A nanobody against a colicin-like immunity protein from Nocardiopsaceae

The surface covered by this binder is a mostly helical face of a self-protective colicin-like immunity protein from Nocardiopsaceae. Hydrophobic side chains lie among acidic and basic ones, with loops at the margins. All structures and binding effects described here are model predictions, not experimental findings.

The target, possibly one domain of the full protein: MSSAPVAPYVELCRQFVRGGMTASCFESLFLVMYKSEMRELESHYSDMAELFWAVDAYCPDPDIRDSSDLDEEQLRSAARGFVEAVQGEV

The starting nanobody (VHH): QVQLQESGGGLVQPGGSLRLSCAASGTIRRIGSMGWYRQAPGKERELVASILKDIVPDYAESVEGRFTISRDNVKNTLYLQMNSLKPEDTAMYYCRDLRTGSWGQGTQVTVSS

A model of the two together, with the target as the first chain:
Amino acid sequence: MSSAPVAPYVELCRQFVRGGMTASCFESLFLVMYKSEMRELESHYSDMAELFWAVDAYCPDPDIRDSSDLDEEQLRSAARGFVEAVQGEV
Amino acid sequence: QVQLQESGGGLVQPGGSLRLSCAASGTIRRIGSMGWYRQAPGKERELVASILKDIVPDYAESVEGRFTISRDNVKNTLYLQMNSLKPEDTAMYYCRDLRTGSWGQGTQVTVSS
């Protein structure tokens, strides 16, 4: 069922957006969960892939962050966007 | 723009080991998610191992338990330790920056007596 695989990620994102976990914790949990999805979703899936690339680009250290990296607030915005996109699926 | 340079390939006997390296350069940035791919003659390029950021490794079934992906974030270098090599591991091995899609030039691994 297509909606079941996304629901854990929506809940994870909501906890992060609400400030219920650190960005480091969100990053680690997302990547562990996403590992099992990557072989099936690697090249072609919209909302999950966009969230993955945001997590991949997250860099908390401003001294090594470049223009394509995200800070914590940008990561939180990406997580919020994911929740909105999944809720707004037509 | 990121530039990727593989090294460490060569000729090795079955059961032998090699360690591949992929040095990233061209910008001041940390390595994000990276992968090792291989292409045998007449076949499509296939994913061998990936590492999501520096946190979550994953492996193709054919290499699990034999290959280990790792990285050195100080040197911006990705590694693939290949143990218990088999003739079917013979291929050109490429590293790839999964965010940008950039490829290295490749390094040849040949497993033969």

Residues are numbered sequentially along each chain, without an antibody numbering scheme. Every replacement is made in the binder, and each mutant is built on and compared with the current lead, the best design so far. The starting nanobody, which the model cannot place reliably on the target, is the first lead.

1. Relative to the current lead, S33D in CDR1 seems to disfavor predicted complex formation. A small hydroxyl side chain gives way to a carboxylate, but neither version docks convincingly, so no particular contact can be blamed. Ser33 stays.

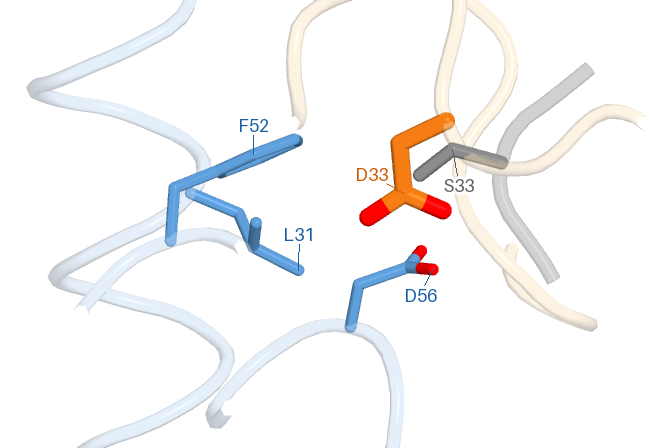
S33D beside target Leu31, Phe52 and Asp56, with the old side chain gray, the new one orange and target residues blue, as in all the close-ups. In every panel, a dashed line is a polar contact in that particular model; only those that persist from model to model count as bonds in the text.

2. On this prediction, R30K in CDR1 would make binding weaker. Lysine keeps the positive charge but lacks arginine's flat guanidinium group and its wider range of hydrogen bonding. With the position of both binders uncertain, the cause remains open, and Arg30 is retained.

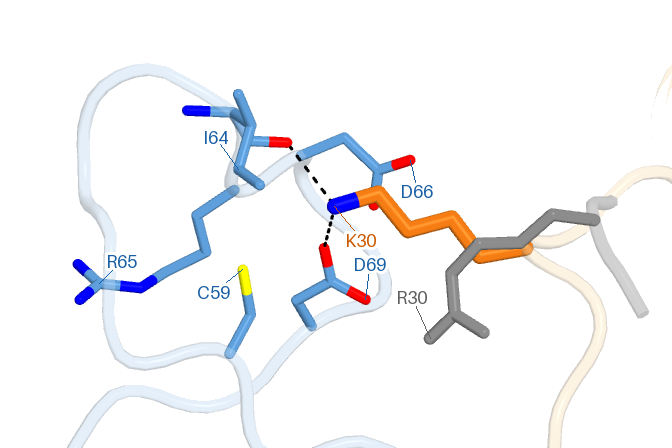
R30K near target Cys59, Ile64, Asp66 and Asp69, with the old binder overlaid on the new pose.

3. Predicted affinity for the target after S33R is reduced. This CDR1 position now fares worse with either charge, which may point to a dislike of larger side chains. There is still no dependable complex in which to check that idea, and the starting design remains the lead.

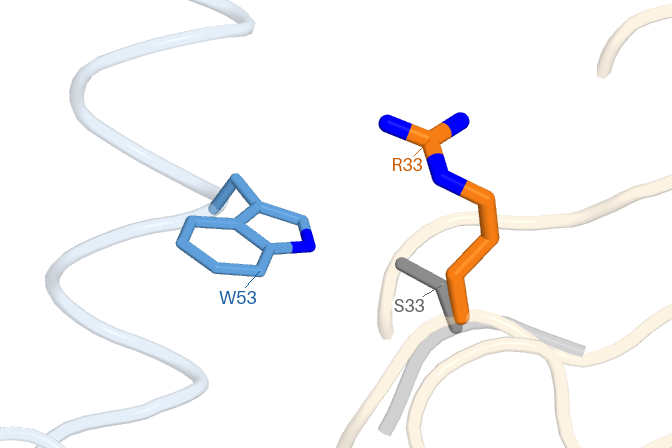
S33R near target Trp53, with the old binder overlaid on the new pose.

4. Compared with the current lead, P57T in CDR2 appears to favor complex formation in the model. A well-defined complex emerges, although Thr57 itself only grazes target Lys35. Removing proline frees the backbone and restores an amide hydrogen, so the benefit plausibly comes from letting CDR2 take a shape that fits the target. This mutant becomes the lead.

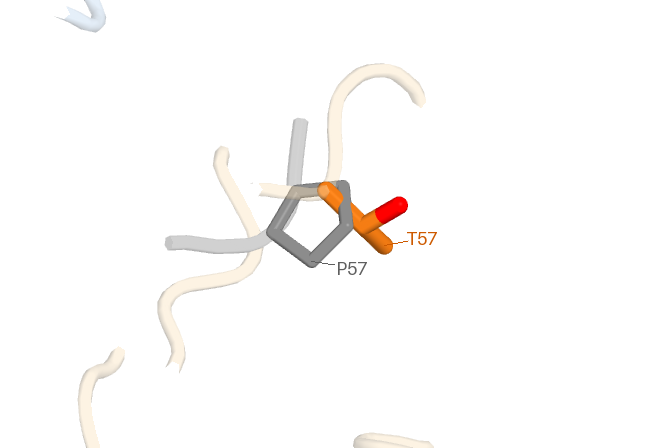
P57T, with no target residue close enough to be drawn.

5. K53D in CDR2 would, on this prediction, make binding much weaker. In the lead, Lys53 lies against target Glu27, Leu31 and Asp56, forms a salt bridge with Glu27, and hydrogen-bonds to the backbone of target Val55 and Tyr58. Acidic side chains and backbone carbonyls make a natural site for an ammonium group. A short carboxylate would probably be repelled there, and the mutant has no reliable docking. Lys53 stays.

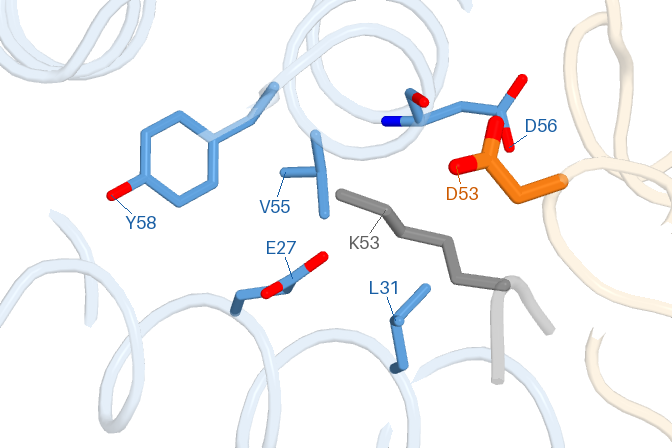
K53D among target Glu27, Leu31, Val55, Asp56 and Tyr58.

6. Modelled affinity for the target falls after I55V in CDR2. Ile55 rests on a helix of the target, touching Glu27, Ser28 and Leu31. Valine keeps the branch at the beta carbon but is one carbon shorter, and with it the binder's placement becomes uncertain. The full reach of isoleucine may be needed to cover this patch, and Ile55 is kept.

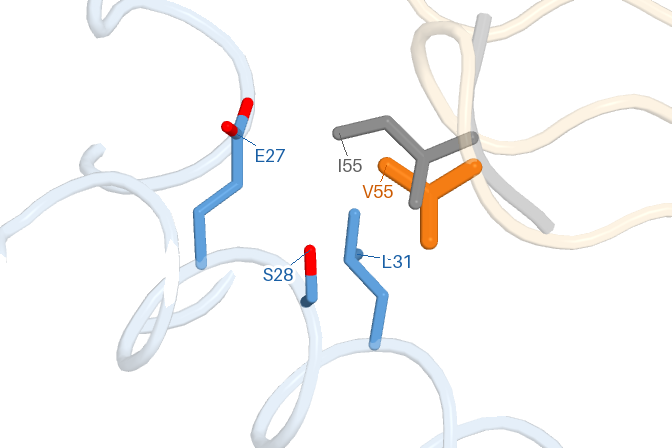
I55V beside target Glu27, Ser28 and Leu31.

7. Relative to the current lead, I55L seems to disfavor predicted complex formation strongly. Leucine matches isoleucine in size and hydrophobic character but branches one carbon farther out, and again no dependable complex forms. Read together with valine, it suggests that the surface around target Leu31 selects for shape as well as volume. The lead is unchanged.

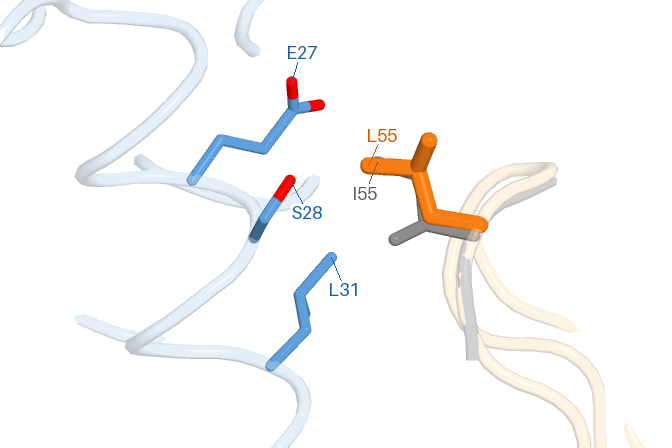
I55L beside target Glu27, Ser28 and Leu31.

8. On this prediction, D58S in CDR2 would make binding little different. Asp58 contacts target Lys35 and forms a salt bridge with target Arg39, whereas serine keeps only the Lys35 contact. The ion pair apparently adds little, perhaps because its attraction is offset by the cost of stripping water from the charges. With no clear gain, the lead keeps Asp58.

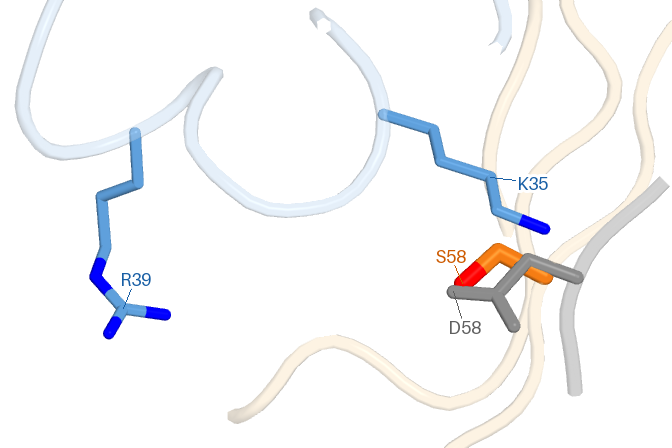
D58S beside target Lys35 and Arg39.

9. Predicted affinity after L52H in CDR2, together with L98V in CDR3, is sharply reduced. In the lead, Leu52 sits against target Leu31 and Lys35, and Leu98 against target Met38. The mutant cannot be positioned with confidence. Histidine adds polarity to one nonpolar contact and valine shortens the other, so either could be responsible. Neither is carried forward.

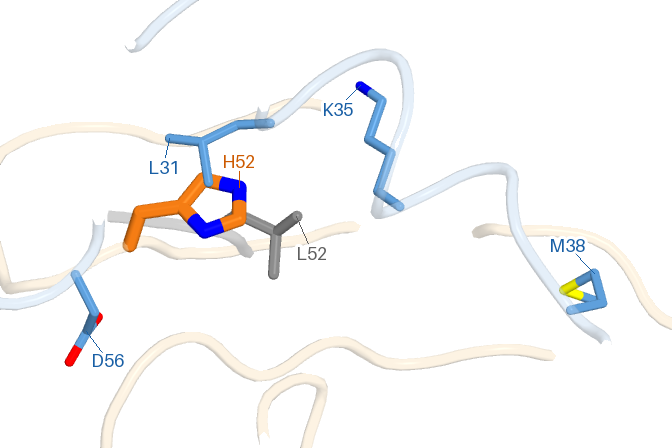
L52H, one replacement of the pair, near target Leu31, Lys35, Met38 and Asp56.

10. Against the current lead, L52D appears to disfavor complex formation strongly in the model. The well-defined complex is lost, this time through position 52 alone. Although target Lys35 is nearby, leucine probably uses its hydrocarbon stem, along with target Leu31, as a nonpolar surface on which a carboxylate would be costly to bury. That reading also fits the histidine mutant. Leu52 stays.

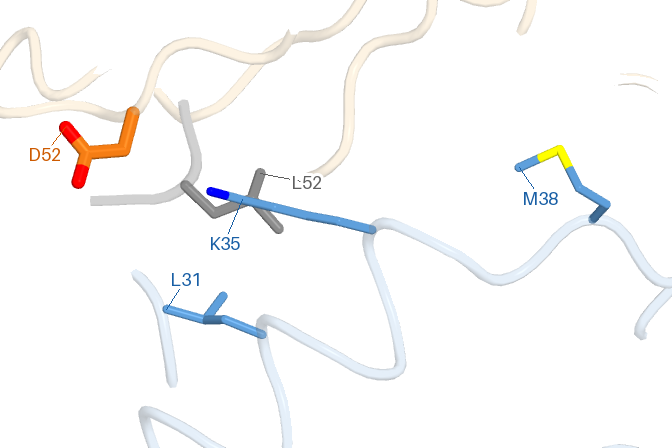
L52D beside target Leu31, Lys35 and Met38.

11. R30Y in CDR1 would, on this prediction, make binding stronger. Arg30 forms a salt bridge with target Asp69. Tyrosine gives this up, but touches target Ala57, Tyr58, Cys59, Ile64 and Asp69 and hydrogen-bonds to the backbone of target Asp56 and Tyr58. The broader fit of the ring may outweigh the lost ion pair. Elsewhere, binder Leu52 shifts from target Lys35 to Phe52, the backbone of binder Thr57 bonds to target Lys35, binder Arg99 reaches target Ala57, and binder Leu98 leaves target Met38. Tyr30 enters the lead.

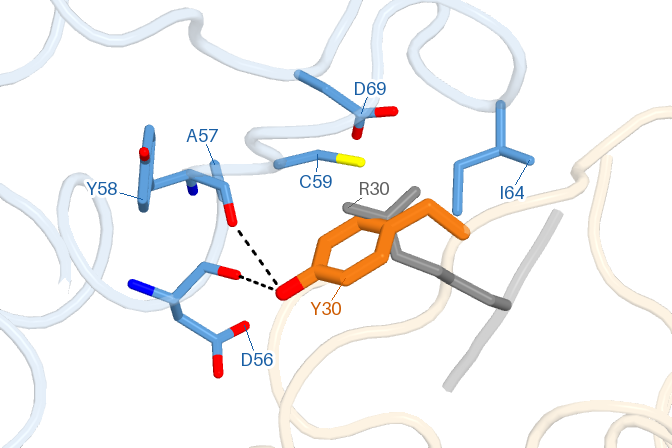
R30Y among target Asp56, Ala57, Tyr58, Cys59, Ile64 and Asp69.

12. Computed affinity for the target drops steeply after R99L in CDR3. Arg99 lies along target Trp53 and Ala57, hydrogen-bonds to the backbone of target Ser68 and forms a salt bridge with target Asp69. Leucine could supply some nonpolar contact but none of the polar interactions, which likely explains why the mutant finds no settled position. Arg99 is retained.

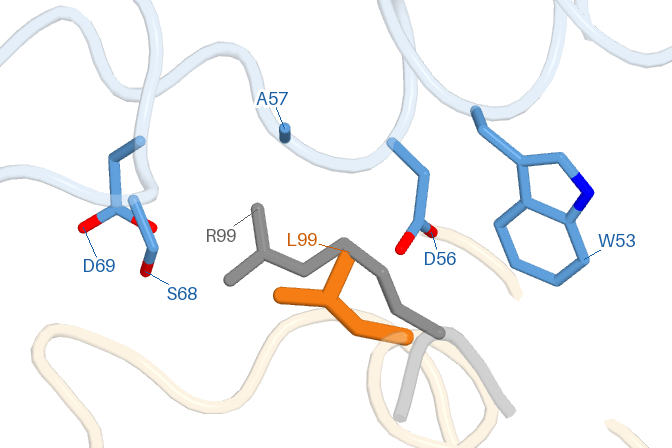
R99L near target Trp53, Asp56, Ala57, Ser68 and Asp69, with the mutant overlaid on the earlier design's pose.

13. Relative to the current lead, S33N in CDR1 seems to disfavor predicted complex formation strongly. Ser33 hydrogen-bonds to target Asp56 through both its backbone and its hydroxyl. Asparagine can also donate hydrogen bonds, yet the docking becomes unreliable. Aspartate, arginine and asparagine differ in charge but are all larger than serine, so tight space and exact geometry are the likely constraints. Ser33 stays.

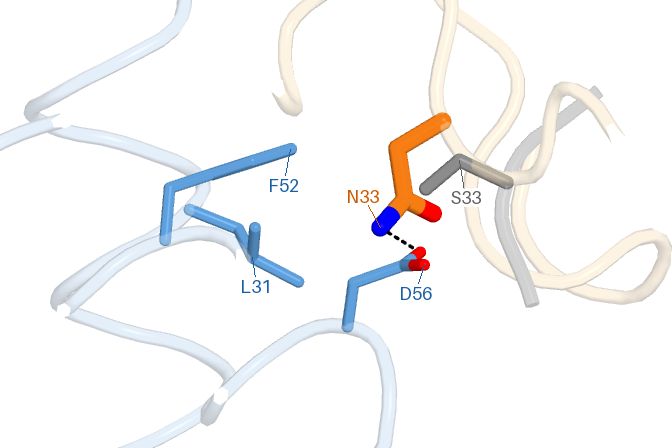
S33N beside target Leu31, Phe52 and Asp56.

14. On this prediction, L98Y in CDR3 would make binding stronger. Leu98 touches target Trp53 in the lead, while tyrosine reaches target Met38 and Leu41, a hydrophobic patch that probably suits a large ring. Framework Leu47 of the binder also meets target Met38 and Arg39, and binder Leu52 regains target Lys35. In exchange, binder Tyr30 loses its links to target Asp56 and Ala57, and binder Thr57 its hydrogen bond to target Lys35. This mutant becomes the lead.

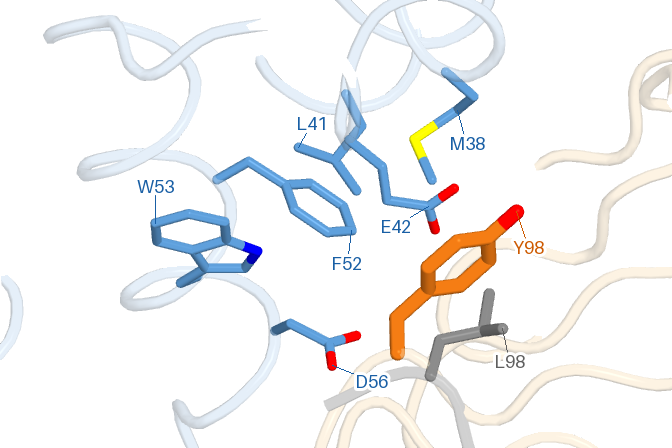
L98Y among target Met38, Leu41, Glu42, Phe52, Trp53 and Asp56.

15. Predicted affinity for the target after Y30D in CDR1 is greatly reduced. Tyr30 now covers target Tyr58, Cys59, Pro60 and Ile64 and hydrogen-bonds to the backbone of Tyr58. Aspartate makes no lasting contact, and the binder docks differently. It offers no ring for packing, and its charge is probably unwelcome near the target's acidic loop. The lead keeps Tyr30.

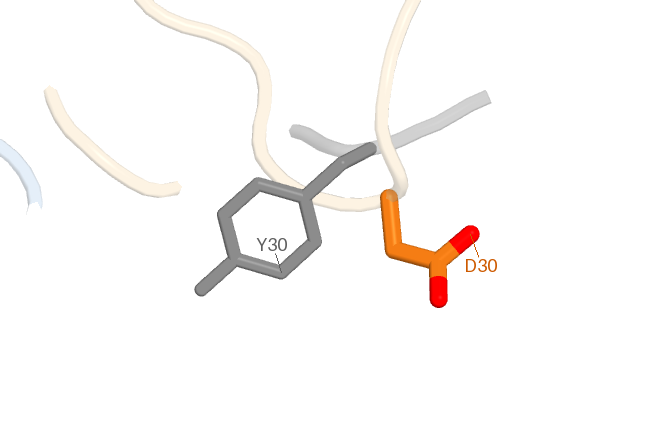
Y30D, with the old binder overlaid on the new pose and no target residue close enough to be drawn.

16. Compared with the current lead, Y30M in CDR1 with D58K in CDR2 appears to disfavor modelled complex formation strongly. No trustworthy complex results. Methionine cannot reproduce the hydrogen bond from binder Tyr30 to the target backbone, while lysine puts a positive charge where binder Asp58 touches target Lys35. Both are plausible liabilities, but their effects cannot be separated, and neither replacement is kept.

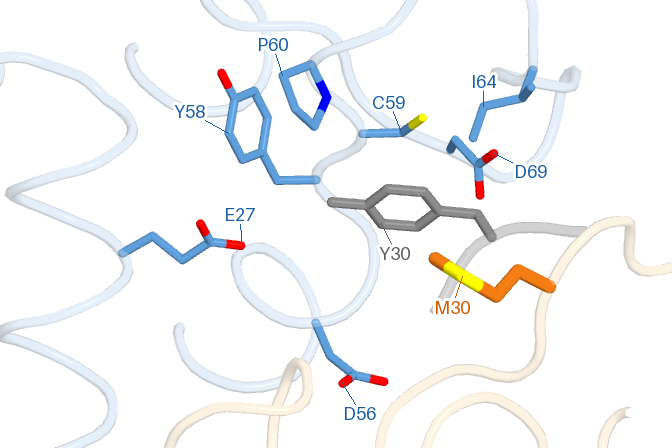
Y30M, one replacement of the pair, near target Tyr58, Cys59, Pro60 and Ile64, with the mutant overlaid on the earlier design's pose.

17. S50A in CDR2 would, on this prediction, make binding weaker. Ser50 only brushes target Met38, and alanine has no persistent contact. Other interactions disappear too: binder Tyr30 with the backbone of target Tyr58, binder Leu47 with target Arg39, and the salt bridge from binder Arg96 to target Glu42. The local contact explains little, so the hydroxyl may instead support the binder's own shape. Ser50 stays.

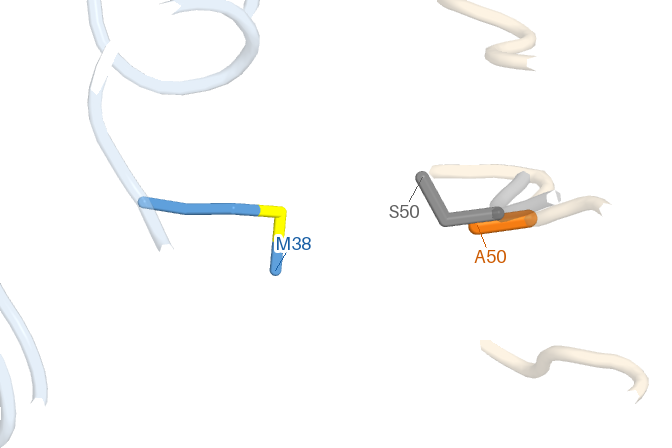
S50A beside target Met38.

18. Computed affinity for the target improves after Y30R in CDR1 together with V56A in CDR2. Arg30 trades tyrosine's loop contacts for the earlier salt bridge with target Asp69. Ala56 keeps valine's contacts with target Leu31 and Val32, but not Lys35. Binder Thr57 regains its backbone hydrogen bond to target Lys35, and framework Tyr37 of the binder touches target Leu41 and bonds to the backbone of Met38. Binder Leu47, Arg96 and Tyr98 lose target Met38, Glu42 and Leu41, respectively. The smaller alanine may let CDR2 settle closer, but neither replacement is isolated here, and tyrosine outperformed arginine in an earlier background. Both are carried forward.

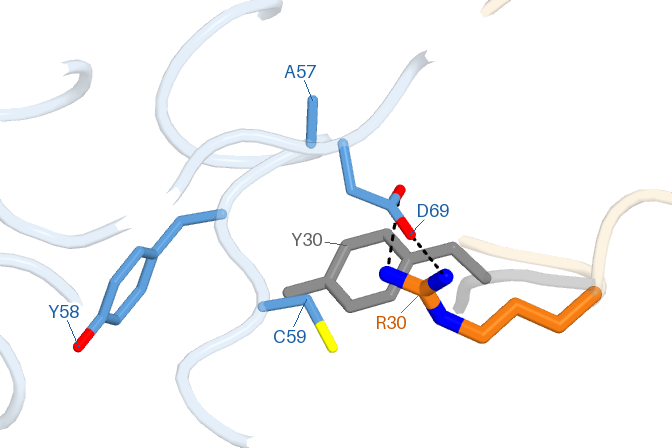
Y30R, one replacement of the pair, near target Ala57, Tyr58, Cys59 and Asp69, with the old binder overlaid on the new pose.

Mutant 18 is the best design overall. It differs from the start by V56A, P57T and L98Y, has a confidently modelled interface, and is predicted to bind far better.

Its sequence: QVQLQESGGGLVQPGGSLRLSCAASGTIRRIGSMGWYRQAPGKERELVASILKDIATDYAESVEGRFTISRDNVKNTLYLQMNSLKPEDTAMYYCRDYRTGSWGQGTQVTVSS

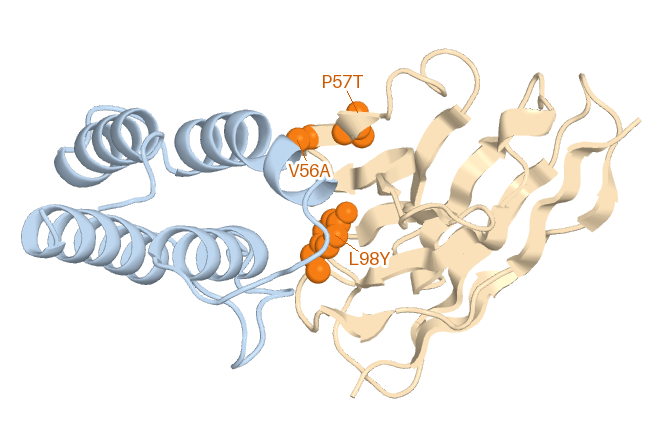
The whole final complex, with the target pale blue, the binder pale orange and the side chains that differ from the start as orange spheres.

The predictions favor a binder that lays CDR2 along the helix bearing target Leu31 and Lys35. This calls for nonpolar leucine at binder position 52 and the particular shape of isoleucine at 55. Threonine is preferred to proline at 57, and alanine at 56 is supported only in combination with Arg30. In CDR3, they favor tyrosine at 98, which in the final complex lies against target Met38 and Phe52, while binder framework residues Tyr37, Leu47 and Trp103 cover target Leu41 and Arg39.

The target's acidic residues are best met with positive charges and well-placed hydrogen-bond donors. Binder Lys53 pairs with target Glu27, and binder Ser33 and Arg99 both engage target Asp56 in the final complex. Position 30 can take arginine, pairing with target Asp69, or tyrosine, covering the neighboring loop. The salt bridge from binder Asp58 to target Arg39 looks dispensable.

The predictions argue against aspartate at binder positions 30, 52 and 53, larger side chains at 33, and leucine at 99. Even conservative replacements deserve caution: lysine at 30, alanine at 50, and valine or leucine at 55 are all expected to weaken binding.